The chemical problem at this site is one of mixed company: greasy and aromatic side chains sit among polar and charged ones, along a helix and on the neighbouring strands and loop. A binder must cover oily surface without stranding polar groups away from water. The target is trafficking protein particle complex subunit 2-like protein from the Culex pipiens complex, and the binder is a 93-residue minibinder. Every structure and binding effect here comes from computation, not experiment.

Target: MCACVSIIGKDNSPLYIATANVDKEIELQYQVHASLDVIEEKCASSQKQNADGRELYLGLLNSTEIYKIYGYVTNTKVKFVIVIDSSNTSFRENEVRSMFRNLHSLYTDAVCNPFYIPGEPLTSKAFDSNVRNIITTN

Starting binder: GALRLIRRAKLSPNILMKVLEQALGKEPERLVIELELKSEKDTRKVIKFVDFFLRAGSYKDYDYKISKEVVRGKRIRIEVTATLKPEAIAALN

Predicted complex (target, then binder):
């Protein structure tokens, strides 16, 4: 079960964060923030391989007894972080890849809106509803 | 607005999360956090997370401002002012 979906700007500022359970919001935001260091490490260590590096999906960044945290970085250095509740053992990595592709598509649609100012938070109600559908469907 | 003062404490990330939950879940108008941490590296991490968390919360209901921040080695003092957005006030009606 998806616990959190987040979009983080190039400067590591939060552009969008949605959590499934509001009582866990601070805990999940902490996990997302902590994972940014892991993303930076993965990007630095693979920079010599970046010619083939159109693989945007970073895989599992961190795992605890209650969460699995996955990462994804666009070519513009925008970071997506998805947190999965570890209690659901049927959740597979292909599903996470699909969630990131859907999120990337939603993000692209939102930032291609002519009224959107790059680097600004993603506050559209339609965007929020669509992202929350990713959370509830998976 | 209301002024809250939090006593000095040695802090782990879990304690920081609980302090932030307690302070911000009650619609605080002004919060002062004063902590002494185990290392200067931890001080920088705490400041970055507080900034990240406040930015993440400011999109919905509150404008959060860090009005005063003092860092001295392993000691930090962070002052946060929260103002309810006009849109959030209108939504309550």
């Amino acid at each position: 079960m998806c616990a959190c979906v987040s979009i983080i700007g190039k400067d590591n500022s939060p552009l969008y964060i949605a959590t499934a359970n509001v009582d866990k919001e601070i805990e999940l935001q902490y996990q997302v923030h902590a994972s940014l260091d892991v993303i930076e490490e993965k990007c630095a260590s693979s920079q010599k391989q970046n010619a083939d590096g159109r693989e945007l999906y970073l895989g599992l960044l961190n795992s605890t007894e209650i969460y699995k945290i996955y990462g994804y970085v666009t070519n513009t250095k925008v970071k997506f972080v998805i947190v999965i509740d570890s209690s659901n053992t049927s959740f597979r990595e292909n599903e996470v890849r699909s969630m990131f592709r859907n999120l990337h598509s939603l993000y692209t649609d939102a930032v291609c809106n002519p009224f959107y100012i790059p680097g600004e938070p993603l506050t559209s109600k339609a965007f929020d509803s669509n992202v929350r559908n990713i959370i509830t469907t998976n | 607005g209301a002024l809250r003062l939090i006593r000095r404490a040695k802090l782990s990330p879990n304690i920081l999360m609980k302090v932030l939950e307690q302070a911000l879940g009650k619609e605080p108008e002004r919060l002062v956090i004063e902590l002494e941490l185990k290392s200067e590296k931890d001080t920088r991490k705490v400041i970055k997370f507080v900034d990240f968390f406040l930015r993440a919360g400011s999109y919905k209901d509150y404008d959060y401002k860090i009005s005063k921040e003092v860092v001295r080695g392993k000691r930090i003092r962070i002052e946060v002012t929260a103002t309810l957005k006009p849109e959030a006030i209108a939504a309550l009606n």

Initially, the binder's first helix presents Phe49, Phe52, Phe53, Arg55 and Ala56 to the target, while its Pro13, Met17 and Glu21 cover target Ile26, Glu27 and Tyr30. Each variant is compared with the baseline, the best design so far.

## Variant 1

Does L20Y/E36Q/D51E/R77H lose affinity for the target?

Prediction: No, it gains greatly and becomes the baseline.

Binder Leu20 grazes target Ile26 beforehand, but none of the four new residues makes steady contact. The pose shifts: binder Ala9 gains Ile26 and Leu11 gains Tyr30, while Pro13 and Met17 leave Tyr30 and Glu21 leaves Ile26. This reseating may explain the gain, though no single change can be credited.

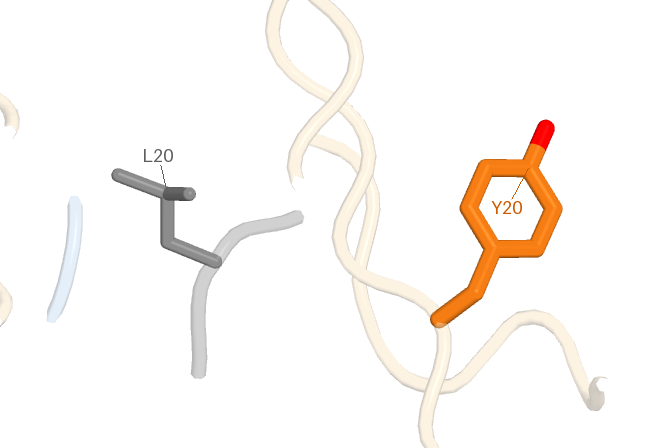
L20Y, with the old binder laid onto the new pose: old side chain gray, new orange, and target residues blue in close-ups, though none is near enough here. Dashes in these pictures mark polar contacts in a single prediction; only those that persist from model to model count as bonds in the text.

## Variant 2

If we introduce F53L, should we expect the binder to improve?

Prediction: No, expect a steep decline.

Binder Phe53, on helix 1, rests against target Ile26 and Gln29. With leucine, no reliable pose emerges. Greasiness alone seems insufficient; the ring's reach or flat face may matter.

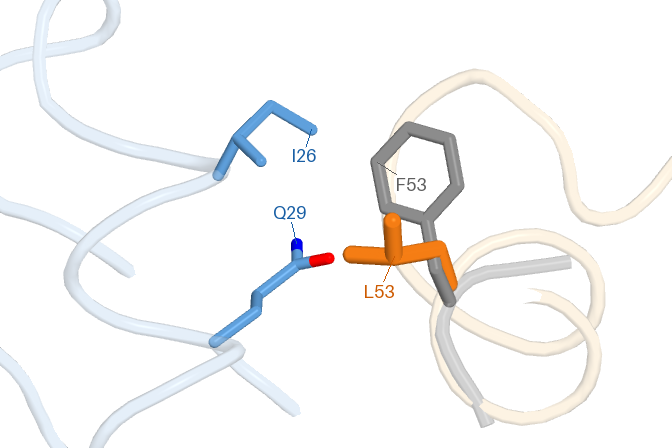
F53L beside target Ile26 and Gln29.

## Variant 3

What does L11M/K45M/F53L/A56G do to affinity?

Prediction: It lowers it sharply.

In the baseline, binder Leu11 covers target Ile26 and Tyr30, Lys45 brushes His33, and Ala56 touches Pro14. The variant has no dependable placement. Since F53L does this alone, we learn little about its companions.

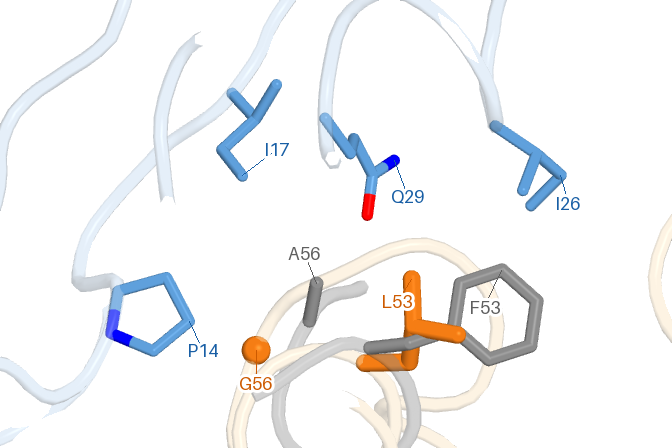
F53L and A56G with target Pro14, Ile17, Ile26 and Gln29.

## Variant 4

How should I15W rank against the baseline?

Prediction: Far below it.

Binder Ile15, on strand 2, only skims target Tyr30, yet tryptophan leaves the pose uncertain. So slight a contact does not explain the loss.

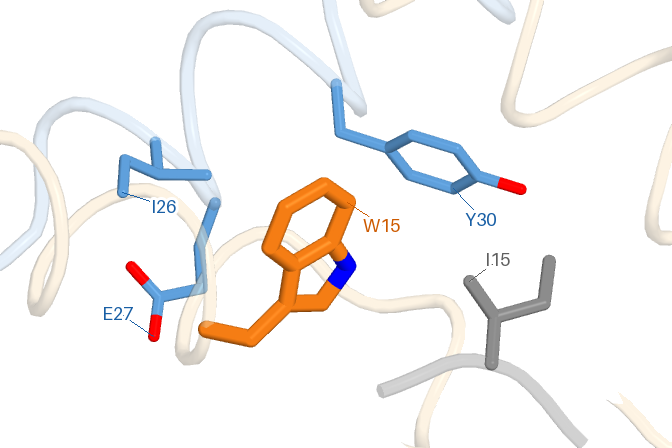
I15W laid onto the earlier pose, near target Ile26, Glu27 and Tyr30.

## Variant 5

Does R55H favour or disfavour binding?

Prediction: It strongly disfavours it.

Binder Arg55 reaches from helix 1 to lie against target Ser13 and Pro14 and form a salt bridge with Asp11. The variant finds no convincing pose, plausibly because histidine is shorter and mostly uncharged.

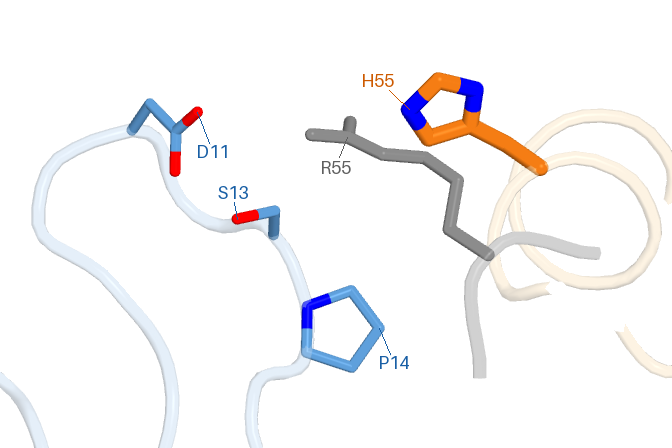
R55H laid onto the earlier pose, with target Asp11, Ser13 and Pro14.

## Variant 6

Does I15T lose affinity?

Prediction: Yes, a great deal.

The pose is again unresolved. Both a bulkier and a smaller, polar residue now fare badly in place of binder Ile15, suggesting that its particular fit, perhaps within the binder's own fold, matters more than its faint touch on target Tyr30.

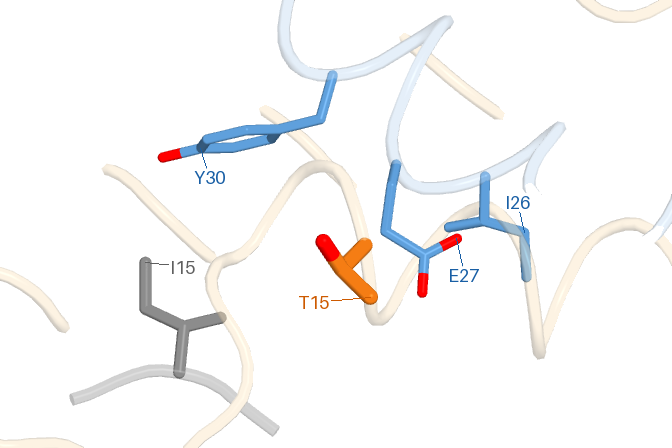
I15T laid onto the earlier pose, near target Ile26, Glu27 and Tyr30.

## Variant 7

Should we expect K48H to improve the binder?

Prediction: No, expect a large decline.

Binder Lys48, on helix 1, just reaches target His33, and histidine yields no trustworthy pose. Lost length or charge might matter, but the contacts offer no clear reason.

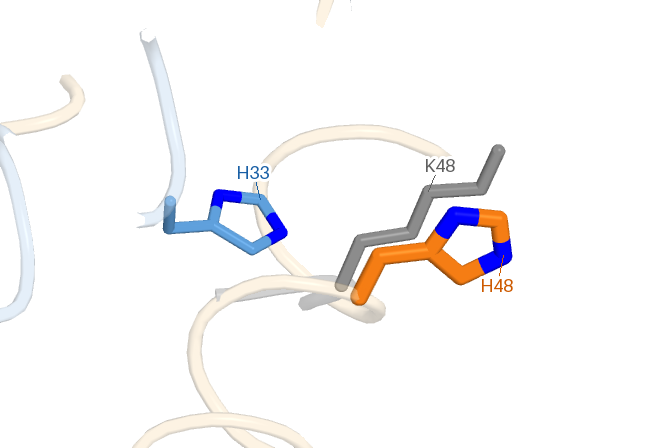
K48H beside target His33.

## Variant 8

What does A9L/F49W/F52Y/K60Q do to affinity?

Prediction: It lowers it greatly.

In the baseline, binder Ala9 meets target Ile26 and Glu27; Phe49 spans Ile26, Gln29, Tyr30 and His33; and Phe52 nestles against Ile8, Pro14, Ile17 and His33. Binder Lys60 has no steady contact. Enlarging three contact residues may crowd the interface, and no firm pose results, but blame cannot be apportioned.

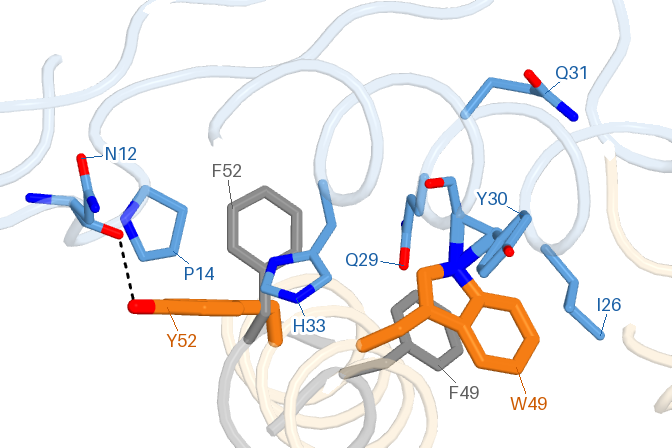
F52Y and F49W amid target residues including Pro14, Ile26, Tyr30 and His33.

## Variant 9

How should E29L rank against the baseline?

Prediction: Above it, so E29L joins the baseline.

Binder position 29, on strand 3, has no steady target contact as glutamate or leucine. Elsewhere, binder Ala56 gains target Ile17. The benefit is probably indirect, perhaps because leucine suits the strand better and helps seat the helix.

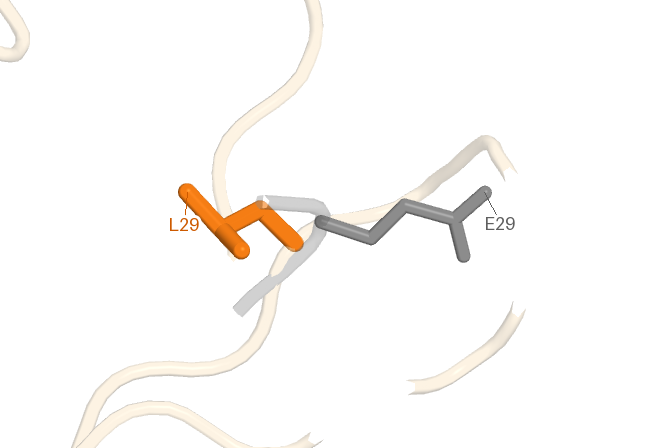
E29L, with no target residue near enough to draw.

## Variant 10

Does A9T/L11F/F49Y/F52M favour or disfavour binding?

Prediction: It heavily disfavours it.

Binder Ala9, Leu11 and Phe49 all converge on target Ile26, while Phe52 covers the patch around Ile8 and Ile17. The variant cannot be placed reliably. Added bulk, two new hydroxyls or the loss of the Phe52 ring could each contribute.

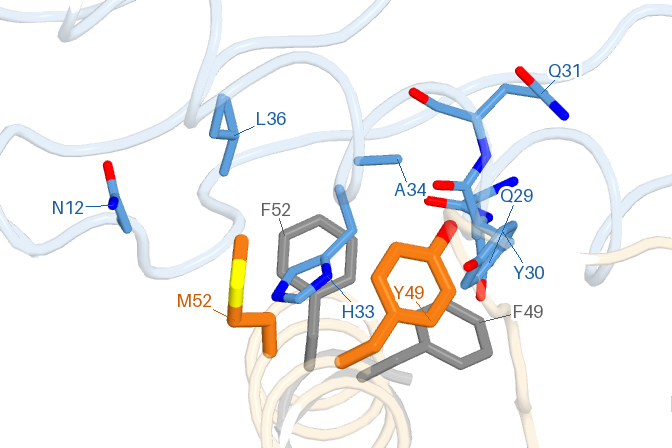
F52M and F49Y laid onto the earlier pose, near target residues including Gln29, Tyr30 and His33.

## Variant 11

Does K10R/L11W/F52Y/R55L lose affinity?

Prediction: Yes, severely.

Binder Lys10 only grazes target Glu27, but Leu11 covers Ile26 and Tyr30, and Phe52 and Arg55 flank Pro14. No secure pose remains. A tyrosine hydroxyl may suit the oily patch at Phe52 poorly, though F52Y is never tested alone.

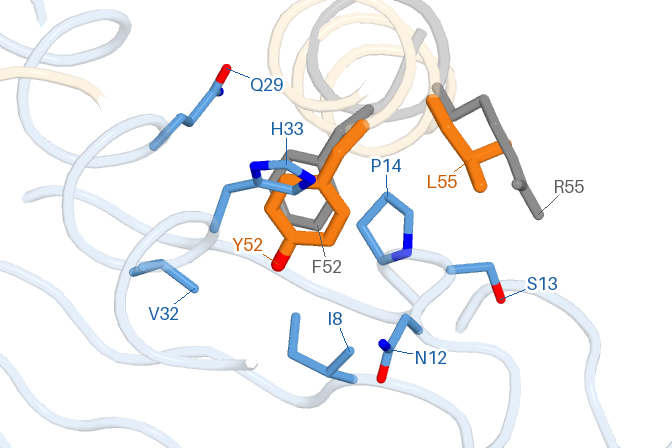
F52Y and R55L laid onto the earlier pose, with target residues including Ile8, Ser13, Pro14 and His33.

## Variant 12

If we introduce R7S, should the binder improve?

Prediction: No, expect no meaningful change; the baseline stays.

Binder Arg7, on strand 1, leans on target Ile26, which serine scarcely reaches. That contact and the positive charge both appear dispensable.

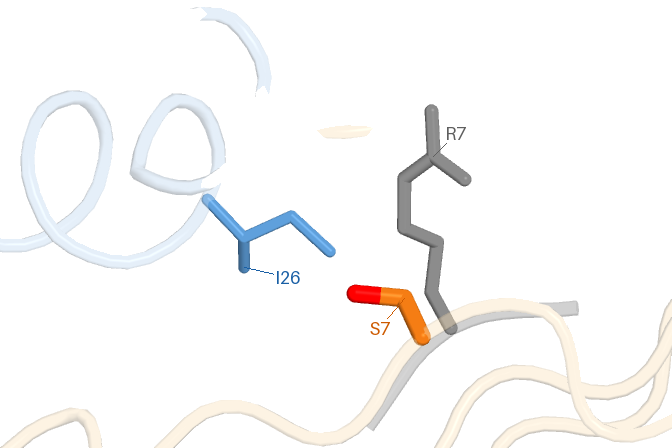
R7S beside target Ile26.

## Variant 13

What does R7T/L11E/S12N/F53E do to affinity?

Prediction: It lowers it steeply.

Binder Arg7, Leu11 and Phe53 all contact target Ile26 in the baseline, and Ser12 skims Tyr30. The variant has no credible pose. Burying two carboxylates against a hydrocarbon side chain is a likely cost, although neither is isolated.

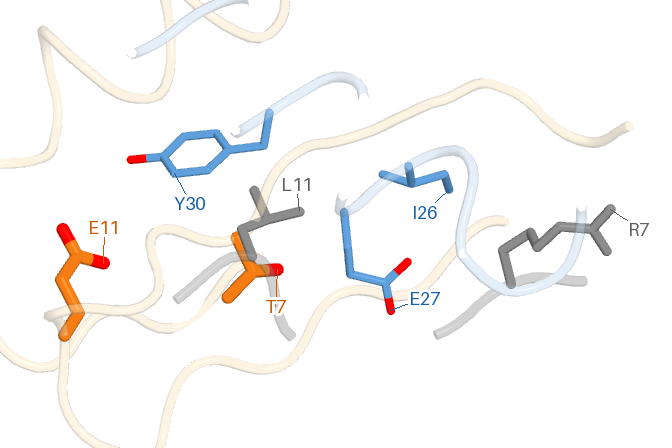
L11E and R7T laid onto the earlier pose, with target Ile26, Glu27 and Tyr30.

## Variant 14

How should K10V/K48R/A56R/S58R rank against the baseline?

Prediction: Far below it.

Binder positions 10 and 48 keep their faint contacts with target Glu27 and His33, while loop position 58 loses its brush with Glu25. Binder Arg56 retains Pro14, trades Ile17 for Gln29, and forms a salt bridge with Glu25. That ion pair does not rescue the combination, perhaps because close hydrophobic packing is worth more here.

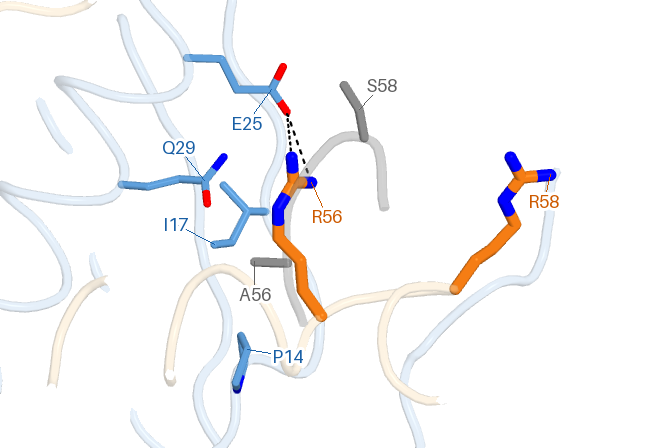
A56R and S58R with target Pro14, Ile17, Glu25 and Gln29.

## Variant 15

Does K45R/K48R/F52L/F53W favour or disfavour binding?

Prediction: It strongly disfavours it.

Binder Arg45 exchanges lysine's hydrogen bond to target Tyr30 for packing on Tyr30, His33 and Ala34, a backbone hydrogen bond to His33 and a salt bridge with Asp37. Binder Arg48 settles against His33, and Trp53 keeps Ile26. But Leu52 gives up Ile8, Pro14 and Ile17, hardly reaching even His33, and binder Arg55 also leaves Pro14. Uncovering this patch plausibly outweighs the new contacts.

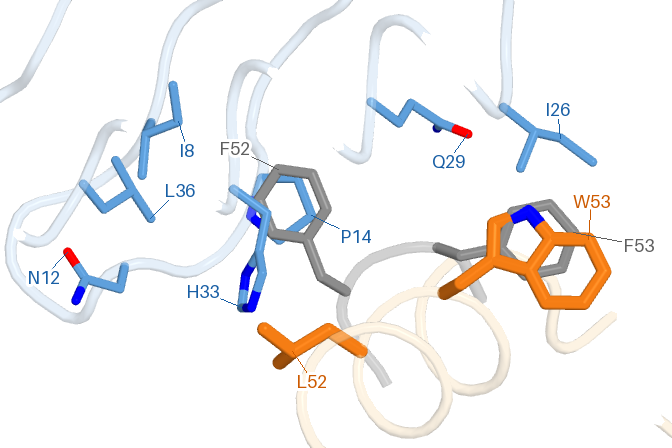
F52L and F53W with target residues including Ile8, Pro14, Ile26 and His33.

## Variant 16

Does R8E lose affinity?

Prediction: No, affinity is preserved; the baseline stays.

Binder position 8, on strand 1, just grazes target Glu27 with either charge. The side chain probably points mostly into water.

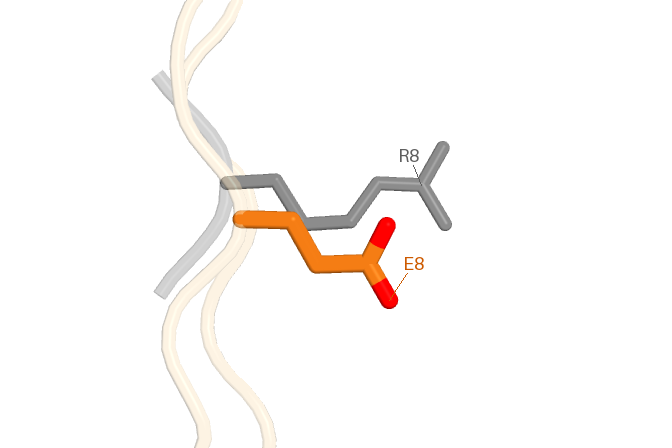
R8E, with no target residue near enough to draw.

## Variant 17

Should we expect I6W to improve the binder?

Prediction: No, expect little change; the baseline stays.

Binder Ile6, on strand 1, has no steady target contact. Tryptophan brushes target Ile26 while binder Leu11 loses it, apparently an even trade.

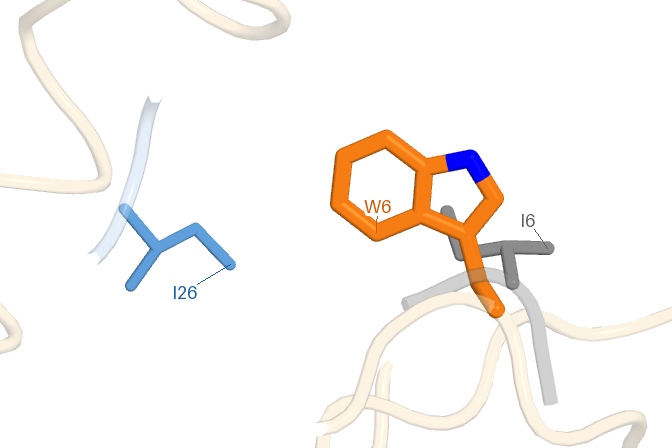
I6W beside target Ile26.

## What this target wants

The best design is variant 9, carrying L20Y/E36Q/D51E/R77H and E29L. It is predicted to bind far better than the start, with a confidently modelled interface.

Final binder: GALRLIRRAKLSPNILMKVYEQALGKEPLRLVIELQLKSEKDTRKVIKFVEFFLRAGSYKDYDYKISKEVVRGKRIHIEVTATLKPEAIAALN

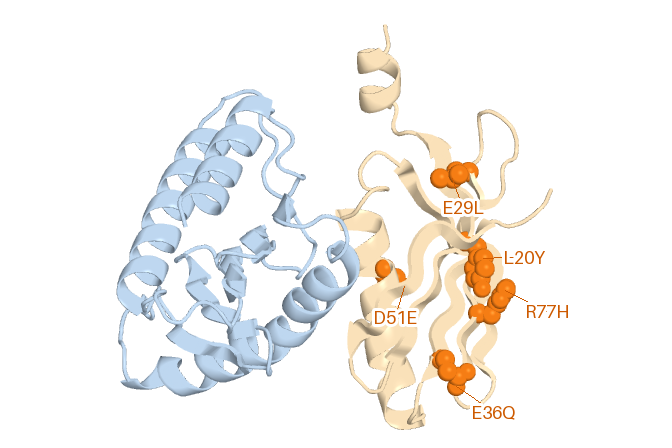
The final complex, target pale blue and binder pale orange, with side chains that differ from the start as orange spheres.

The predictions favour hydrophobic cover over two target patches. Around Ile26 and Tyr30, they favour a small binder Ala9, aliphatic Leu11, and the rings of Phe49 and Phe53, supported by Met17 and a hydrogen bond from Lys45. Around Ile8, Pro14 and Ile17, they favour binder Phe52 and compact Ala56, with long Arg55 lying along the target's Ser13 and Pro14.

Single changes support keeping binder Phe53, Arg55, Ile15 and Lys48, although the last two scarcely touch the target; the preferences at 9, 11, 49, 52 and 56 rest on combined changes. Positions 6, 7 and 8 each tolerate the substitution tried, and both predicted gains come from residues without steady target contact. The predictions argue against shrinking the central rings, crowding them, placing acids against target Ile26, or sacrificing hydrophobic packing for salt bridges.